Designing an antibody Fv against a thioesterase-like domain

The target is a fluoroacetyl-CoA-specific thioesterase-like domain-containing protein from the Terrabacteria group.

Target sequence: MLSAGTTNTEEIMVSDSNTALSMGSGTLRVFATPAMIALMEGTAAQSVEPLLEKGQTTVGTEISIKHVSASPVGAHIRCESTLTEVNDRALTFEVKAYDNAGLIGEGTHHRFIVDAAKFYKKATGKLA

Starting Fv: VH: QVQLQESGPELVKPGASVKISCKASGYSSTMDAFSWVKQSNGKSLEWIGIIYNLFDDSNYNQKFKGKATLTVDQASSTAYMQLNSLTSEDSAVYYCVRAYIHDLSMMYWGQGTTLTVSS VL: DIVLTQSPSSIYASLGERVTLTCKASQDIENALNWFQQKPGKSPKTLIYRASNLFDGVPSRFSGGGSGQDYSLTISSLEFEDIGIYYCLQSRSSPYTFGGGTRLEIK

Folding the sequences together gives this model.
């Protein structure tokens, strides 16, 4: 059942494929802010996906985070999501990421429950 | 200050349709959701449904499916409710309620639209 | 559907008195509760959102509390302008539902 308190944890390693340098978001070989955001969003999305009705998924509507510490290539990143509010189809998450030395980022993420086929059809309709 | 401006009072014949508008004034965004609420005889309150501006998508109270149709003009943040096949039981005050889609309890109420269905 | 039960149905109280209204939900609504006031012939005005947050422009004598299934609205010192009917409303799940209201009158 979908309810506040649902959690998930995902992990990745910082590699040359997810640094700021390689992703074009900065010049240093450190874990990219957009890579951390992608991990946070994915962790939250997966936490609820199995709990949805057939044909449903969630889409992100907002994310607001702070990236407060850098992580070098080879660091182990752990992301935790917590579903904090359920307002009908609107979902609010707390997201936190850690490396081996502690917290590296945290914030709030909002997702909305949609019918996957209908949502996608509307998006592709912009090119019609 | 965000204000909601509903269209004015309506006097209509049974069997007709009516379309009520609700325009947000002041600062508003596509992140708005608009609910519609029926209040009968100054007491009974019933939620009709909600439309999400960002998604142009709606959910209805089952009781009002077929009676009400919700639409939104995303560019102007103007919500509309059409009521069909009117009877005297549809005579009521109808409120538009604006909320942020991620906190639906944070509700801004319109001034209400009085609908009178009379022969 | 989630049923909201308000009590008492009416309050007759003196100016300056503390009054407390309750709203009981038929299931856990996870603080997705709105309190609003309606004066005769006027539109509703939100007082409290998310069970305990004071809505902008609402006097600090109003406060909300509770969790789970049990919620309350407190007016710390009743004023003449507080006359009206108070409702709770849940937005946890569709259909959104209302309490039956509490009528507040001054002695």
């Amino acid at each position: 059942m979908l309810s506040a308190g649902t959690t998930n944890t995902e992990e990745i390693m910082v590699s040359d494929s997810n640094t700021a340098l390689s992703m074009g978001s900065g010049t240093l070989r450190v874990f990219a802010t957009p890579a951390m955001i992608a991990l946070m969003e994915g962790t939250a999305a997966q936490s609820v996906e199995p709990l949805l009705e057939k044909g449903q998924t969630t889409v992100g509507t907002e994310i607001s985070i702070k990236h407060v510490s850098a992580s070098p290539v080879g660091a182990h990143i752990r992301c935790e999501s917590t579903l904090t509010e359920v307002n009908d189809r609107a979902l609010t998450f707390e997201v936190k990421a850690y490396d081996n030395a502690g917290l590296i980022g945290e914030g709030t993420h909002h997702r909305f429950i949609v019918d996957a086929a209908k949502f996608y059809k509307k998006a592709t309709g912009k090119l019609a | 200050q965000v204000q909601l401006q509903e269209s004015g009072p309506e006097l209509v014949k049974p069997g007709a349709s009516v379309k009520i508008s609700c325009k947000a004034s002041g600062y508003s965004s596509t992140m708005d959701a608009f609910s519609w609420v029926k209040q009968s005889n100054g007491k009974s309150l019933e939620w009709i449904g909600i439309i999400y501006n960002l998604f142009d998508d709606s959910n209805y109270n089952q009781k009002f499916k077929g009676k009400a149709t919700l639409t939104v003009d995303q560019a102007s943040s103007t919500a509309y409710m059409q009521l069909n096949s009117l009877t005297s039981e549809d005579s009521a005050v109808y409120y538009c309620v604006r909320a942020y889609i991620h906190d639906l309890s944070m509700m801004y109420w319109g001034q209400g639209t009085t609908l009178t269905v009379s022969s | 559907d989630i049923v909201l039960t308000q009590s008492p149905s009416s309050i007759y109280a003196s100016l300056g008195e503390r009054v407390t209204l309750t709203c009981k939900a038929s299931q856990d609504i996870e603080n997705a509760l709105n309190w609003f006031q309606q004066k005769p012939g006027k539109s509703p005005k939100t007082l409290i959102y998310r069970a305990s947050n004071l809505f902008d422009g609402v006097p600090s004598r109003f406060s909300g509390g509770g969790s789970g299934q049990d919620y309350s609205l407190t007016i710390s010192s009743l004023e003449f302008e507080d006359i009206g009917i108070y409702y709770c409303l849940q937005s946890r799940s569709s259909p959104y539902t209302f309490g039956g209201g509490t009528r507040l009158e001054i002695k």

The site spans target strands bearing Val59, Thr61, Glu62, Glu85, Asn87, His110, Phe112 and Val114, loops bearing Leu2 to Ala4, Asp88 and Arg89, and helical Lys118, Phe119 and Lys122. Binder residues are labelled heavy or light and numbered sequentially along each chain. Nothing here is measured in a lab: structures and outcomes alike are computed.

1. Q: What does heavy Leu54Gln/Phe55Arg do in CDR-H2? A: It is predicted to weaken binding greatly. Heavy Leu54 only grazes target Thr61, but heavy Phe55 lies against target Val59, Phe112, Val114 and Phe119, with a backbone hydrogen bond to Lys122. The mutant cannot be placed reliably; arginine probably suits this greasy patch poorly.

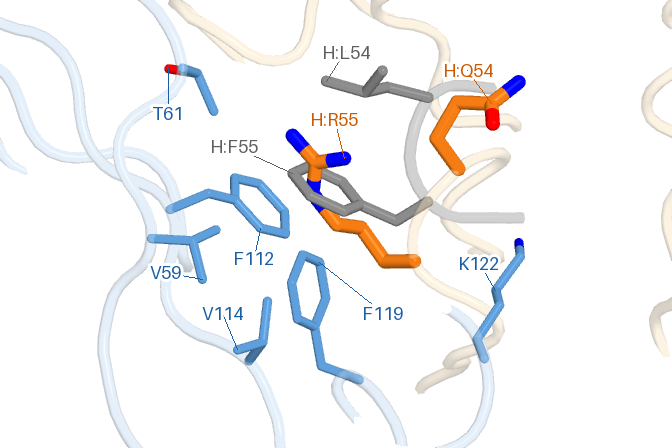
Heavy Leu54Gln/Phe55Arg near target Val59, Phe112, Val114 and Phe119, with old side chains gray, new ones orange and target residues blue. Dashes in these pictures mark polar contacts in a single prediction; only those that persist from model to model count as bonds in the text.

2. Q: How does heavy His102Asn (CDR-H3) with light Asn53Ser (CDR-L2) fare? A: It outperforms the start in silico and becomes the current lead. Heavy Asn102 keeps histidine's hydrogen bond to target Thr61 and its contact with His110, and adds a hydrogen bond to Glu62. Light 53 makes no lasting contact either way, so the amide is the likelier contributor.

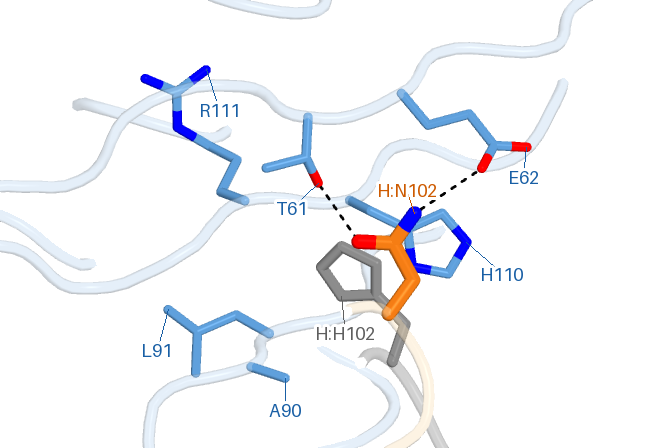
Heavy His102Asn beside target Thr61, Glu62 and His110.

3. Q: What about heavy Tyr52Phe (CDR-H2) with light Ser91Thr (CDR-L3)? A: The calculation sees little difference, so the current lead stays. Heavy Phe52 loses the hydrogen bond to target Asp88 but still rests against Arg89 and Phe112, suggesting the hydroxyl is dispensable. Light Thr91 preserves serine's hydrogen bonds to target Asn87 and the Asp88 backbone.

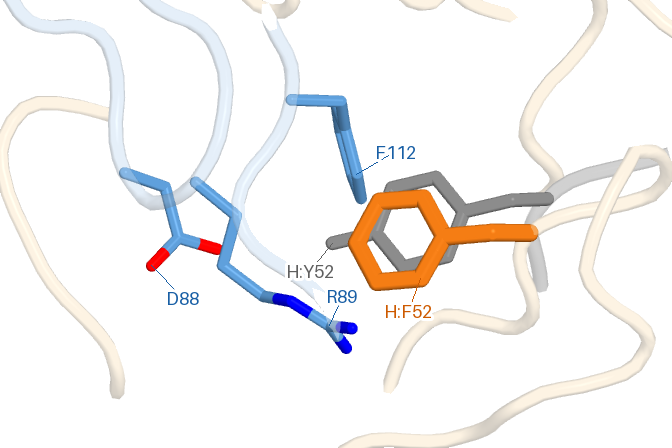
Heavy Tyr52Phe with target Asp88, Arg89 and Phe112.

4. Q: What follows from heavy Asp57Lys (CDR-H2) with light Glu30Asn (CDR-L1)? A: The pair is strongly disfavored by the calculation. Heavy Asp57 bridges target Arg89 and Lys118, while light Glu30 touches target Ser3 and Ala4 and hydrogen-bonds to the latter's backbone. No trustworthy mutant pose emerges, though lysine between two positive residues would plausibly be repelled.

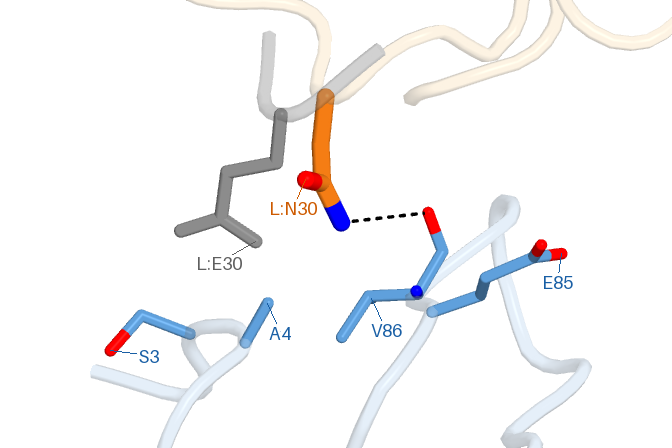
Light Glu30Asn near target Ser3 and Ala4.

5. Q: And heavy Phe55Val/Asp56Ser, in CDR-H2? A: This design underperforms in silico. Heavy Val55 retains target Val114 and Phe119 but loses Val59, Phe112 and the backbone bond to Lys122. Heavy Ser56 hydrogen-bonds to that lysine, which aspartate only brushed, but heavy Asp57 loses its bridge to Lys118. Valine seems too small for the patch.

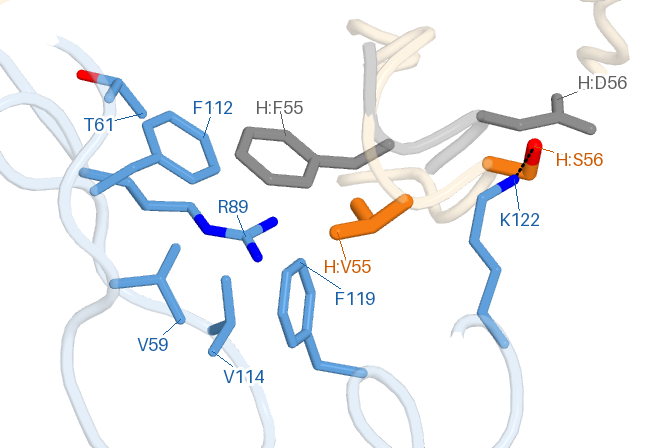
Heavy Phe55Val/Asp56Ser among target Val59, Phe112, Val114, Phe119 and Lys122.

6. Q: What happens with light Glu30Ile/Arg92Trp, in CDR-L1 and CDR-L3? A: It is predicted to impair binding. Light Ile30 lets go of target Ser3 and Ala4. Light Trp92 still meets target Val86 but lacks arginine's hydrogen bonds to the Leu2 and Asp88 backbones. Exposed backbone probably wants polar partners.

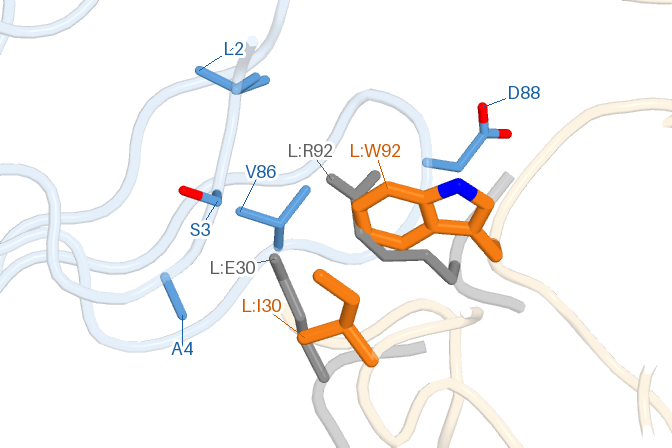
Light Glu30Ile/Arg92Trp with target Leu2, Ser3, Ala4, Val86 and Asp88.

7. Q: How does heavy Tyr100Asp (CDR-H3) with light Tyr96Trp (CDR-L3) compare? A: The calculation favors it, making it the current lead. Heavy Asp100 gives up tyrosine's hydrogen bond to target Glu62. Light Trp96 keeps a hydrogen bond to target Asp88 with less packing, and heavy Tyr52 loses Asp88 and Arg89. These contacts do not explain the gain.

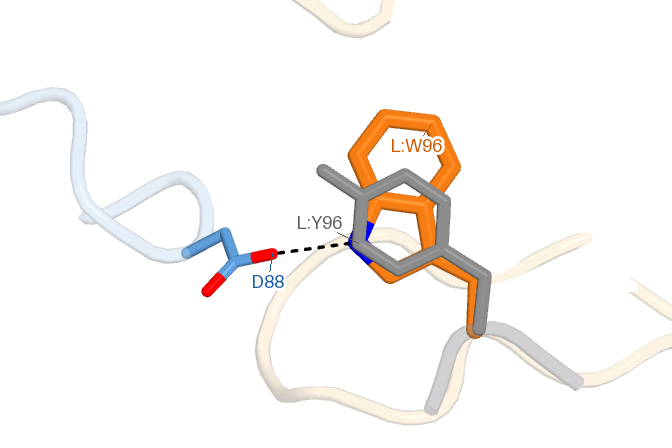
Light Tyr96Trp beside target Asp88.

8. Q: What does heavy Leu104Tyr (CDR-H3) with light Glu30Arg (CDR-L1) do? A: It underperforms badly in silico. Heavy Tyr104 keeps target Asn87 but loses Ala90, and heavy Ile101 leaves Phe112. Light Arg30 touches target Ala4 but loses Ser3 and the backbone hydrogen bond, which arginine cannot accept as glutamate does. Either mutation could be responsible.

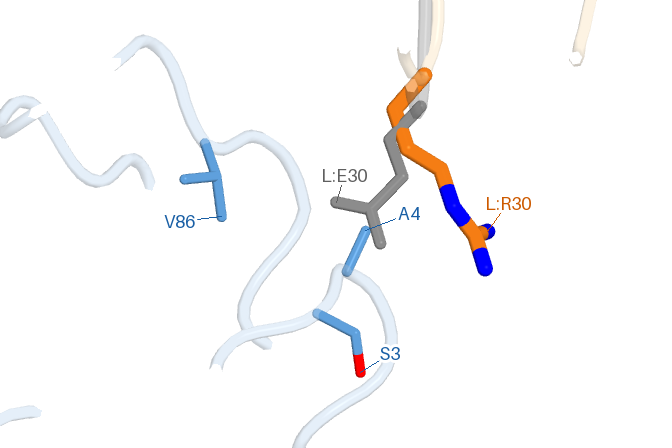
Light Glu30Arg near target Ser3 and Ala4.

9. Q: Where does heavy Asp103Arg (CDR-H3) with light Ser91Thr (CDR-L3) leave us? A: Predicted binding is about unchanged, and the current lead stands. Heavy Arg103 replaces a like-charge encounter with target Glu85 by a salt bridge, while light Thr91 again keeps serine's bonds. Perhaps the cost of shedding water offsets the new bridge.

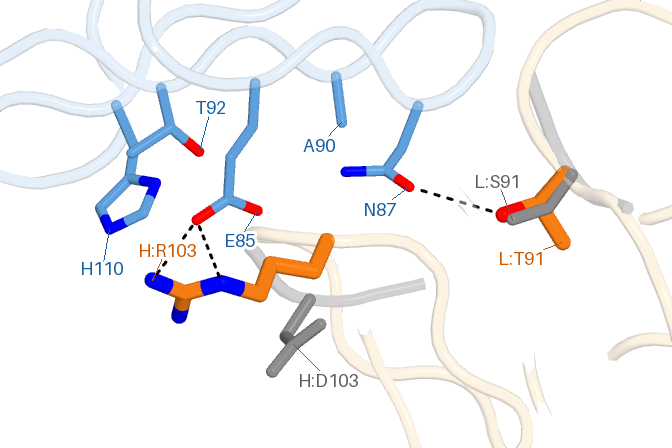
Heavy Asp103Arg and light Ser91Thr with target Glu85 and Asn87.

10. Q: What about light Ser91Arg/Arg92Ile, in CDR-L3? A: The calculation disfavors it. Light Arg91 still hydrogen-bonds to target Asn87 and gains a salt bridge to Glu85, but light Ile92 loses target Leu2 and Val86. Both backbone bonds to Asp88 disappear, suggesting that the loop's fit matters more than an extra charge pair.

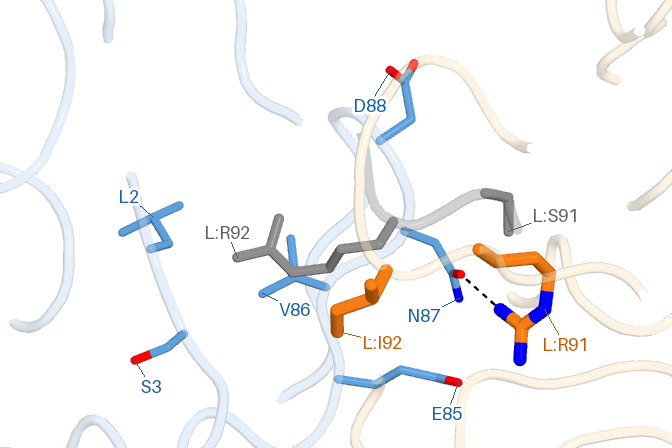
Light Ser91Arg/Arg92Ile with target Leu2, Glu85, Val86, Asn87 and Asp88.

11. Q: How does heavy Asp57Trp (CDR-H2) with light Arg92Ile (CDR-L3) fare? A: Binding is predicted to weaken sharply. Heavy Trp57 leans on target Arg89 but forms neither salt bridge, and light Ile92, without arginine's hydrogen bonds, merely skims target Glu85 to Asp88. Heavy Phe55 also loses its bond to Lys122. Nonpolar contact appears a poor substitute here.

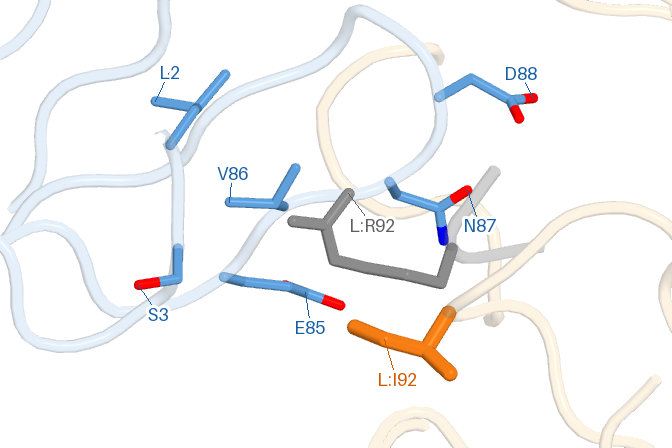
Light Arg92Ile near target Leu2 and Glu85 to Asp88.

12. Q: What comes of heavy Asp57Gln/Asn59Glu, in CDR-H2? A: It is heavily disfavored by the calculation. Heavy Gln57 trades both salt bridges for hydrogen bonds to target Arg89 and the Asp115 backbone. Heavy Glu59 turns asparagine's hydrogen bond with Arg89 into a salt bridge, but sits near negative Asp88. The acid seems better placed at 57, where it also reaches Lys118.

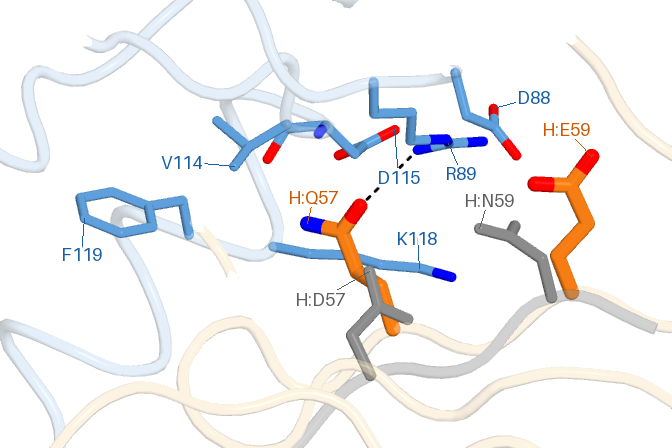
Heavy Asp57Gln/Asn59Glu with target Asp88, Arg89, Asp115 and Lys118.

13. Q: And heavy Met106Lys (CDR-H3) with light Ser91Ile (CDR-L3)? A: This pair is predicted to improve binding and becomes the current lead. Light Ile91 packs against target Asn87 instead of hydrogen-bonding to it, and keeps the backbone bond to Asp88. Heavy Phe55 gains target Thr61. Heavy 106 has no persistent contact before or after, so packing may explain the gain, though neither mutation is tested alone.

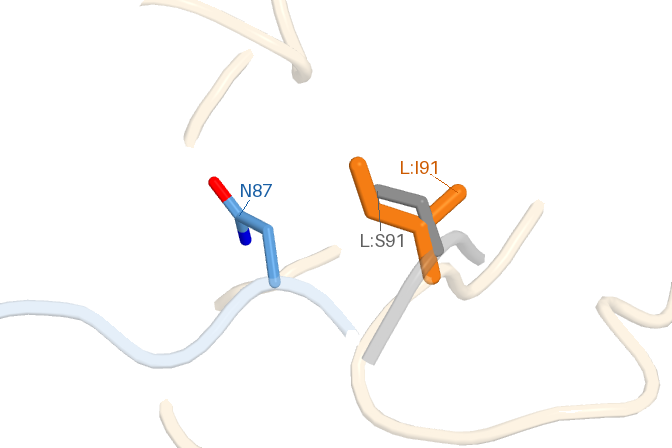
Light Ser91Ile beside target Asn87.

14. Q: What does heavy Asp57Thr (CDR-H2) with light Ser94Leu (CDR-L3) do? A: It greatly underperforms in silico. Heavy Thr57 hydrogen-bonds to target Arg89 and touches Phe112, but both salt bridges vanish. Light Leu94 presses on target Asp88, which serine hardly reached, and light Ile91 loses its backbone bond there. The missing charge is again a likely cause.

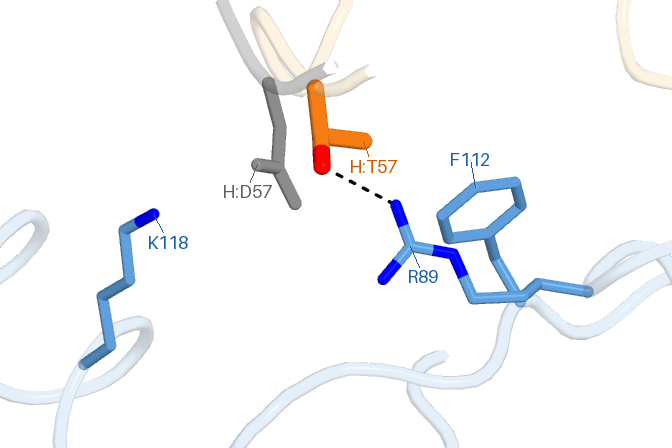
Heavy Asp57Thr with target Arg89, Phe112 and Lys118.

The best design overall is design 13, carrying heavy Tyr100Asp/His102Asn/Met106Lys and light Asn53Ser/Ser91Ile/Tyr96Trp. It far outperforms the start in silico, with a confidently predicted interface.

Final Fv: VH: QVQLQESGPELVKPGASVKISCKASGYSSTMDAFSWVKQSNGKSLEWIGIIYNLFDDSNYNQKFKGKATLTVDQASSTAYMQLNSLTSEDSAVYYCVRADINDLSKMYWGQGTTLTVSS VL: DIVLTQSPSSIYASLGERVTLTCKASQDIENALNWFQQKPGKSPKTLIYRASSLFDGVPSRFSGGGSGQDYSLTISSLEFEDIGIYYCLQIRSSPWTFGGGTRLEIK

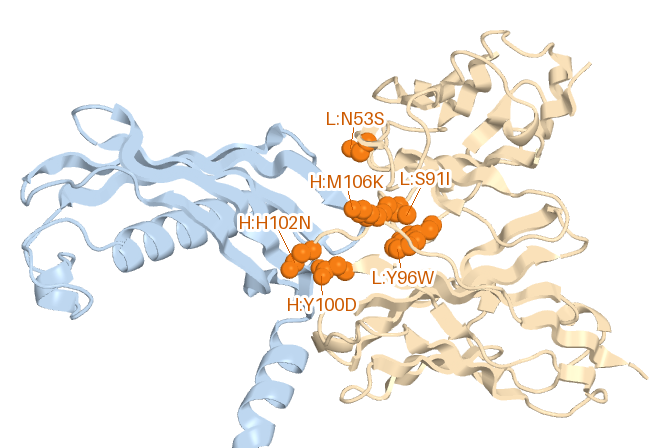
The final complex, with the target pale blue, the binder pale orange and side chains that differ from the start as orange spheres.

So what does this target want? With every mutation tested in a pair, single positions are judged by inference. The predictions favor a large aromatic at heavy 55 over the target's Val59, Phe112, Val114 and Phe119 patch, an acid at heavy 57 between Arg89 and Lys118, and a small amide at heavy 102 reaching Thr61 and Glu62. On the light chain they favor Glu30 and Arg92 holding the target's N-terminal backbone, Ile91 against Asn87, and Trp96 bonding to Asp88. They argue against shrinking or charging heavy 55, removing the heavy 57 acid, replacing light 30 or 92, and giving up backbone hydrogen bonds to Asp88 for another salt bridge to Glu85.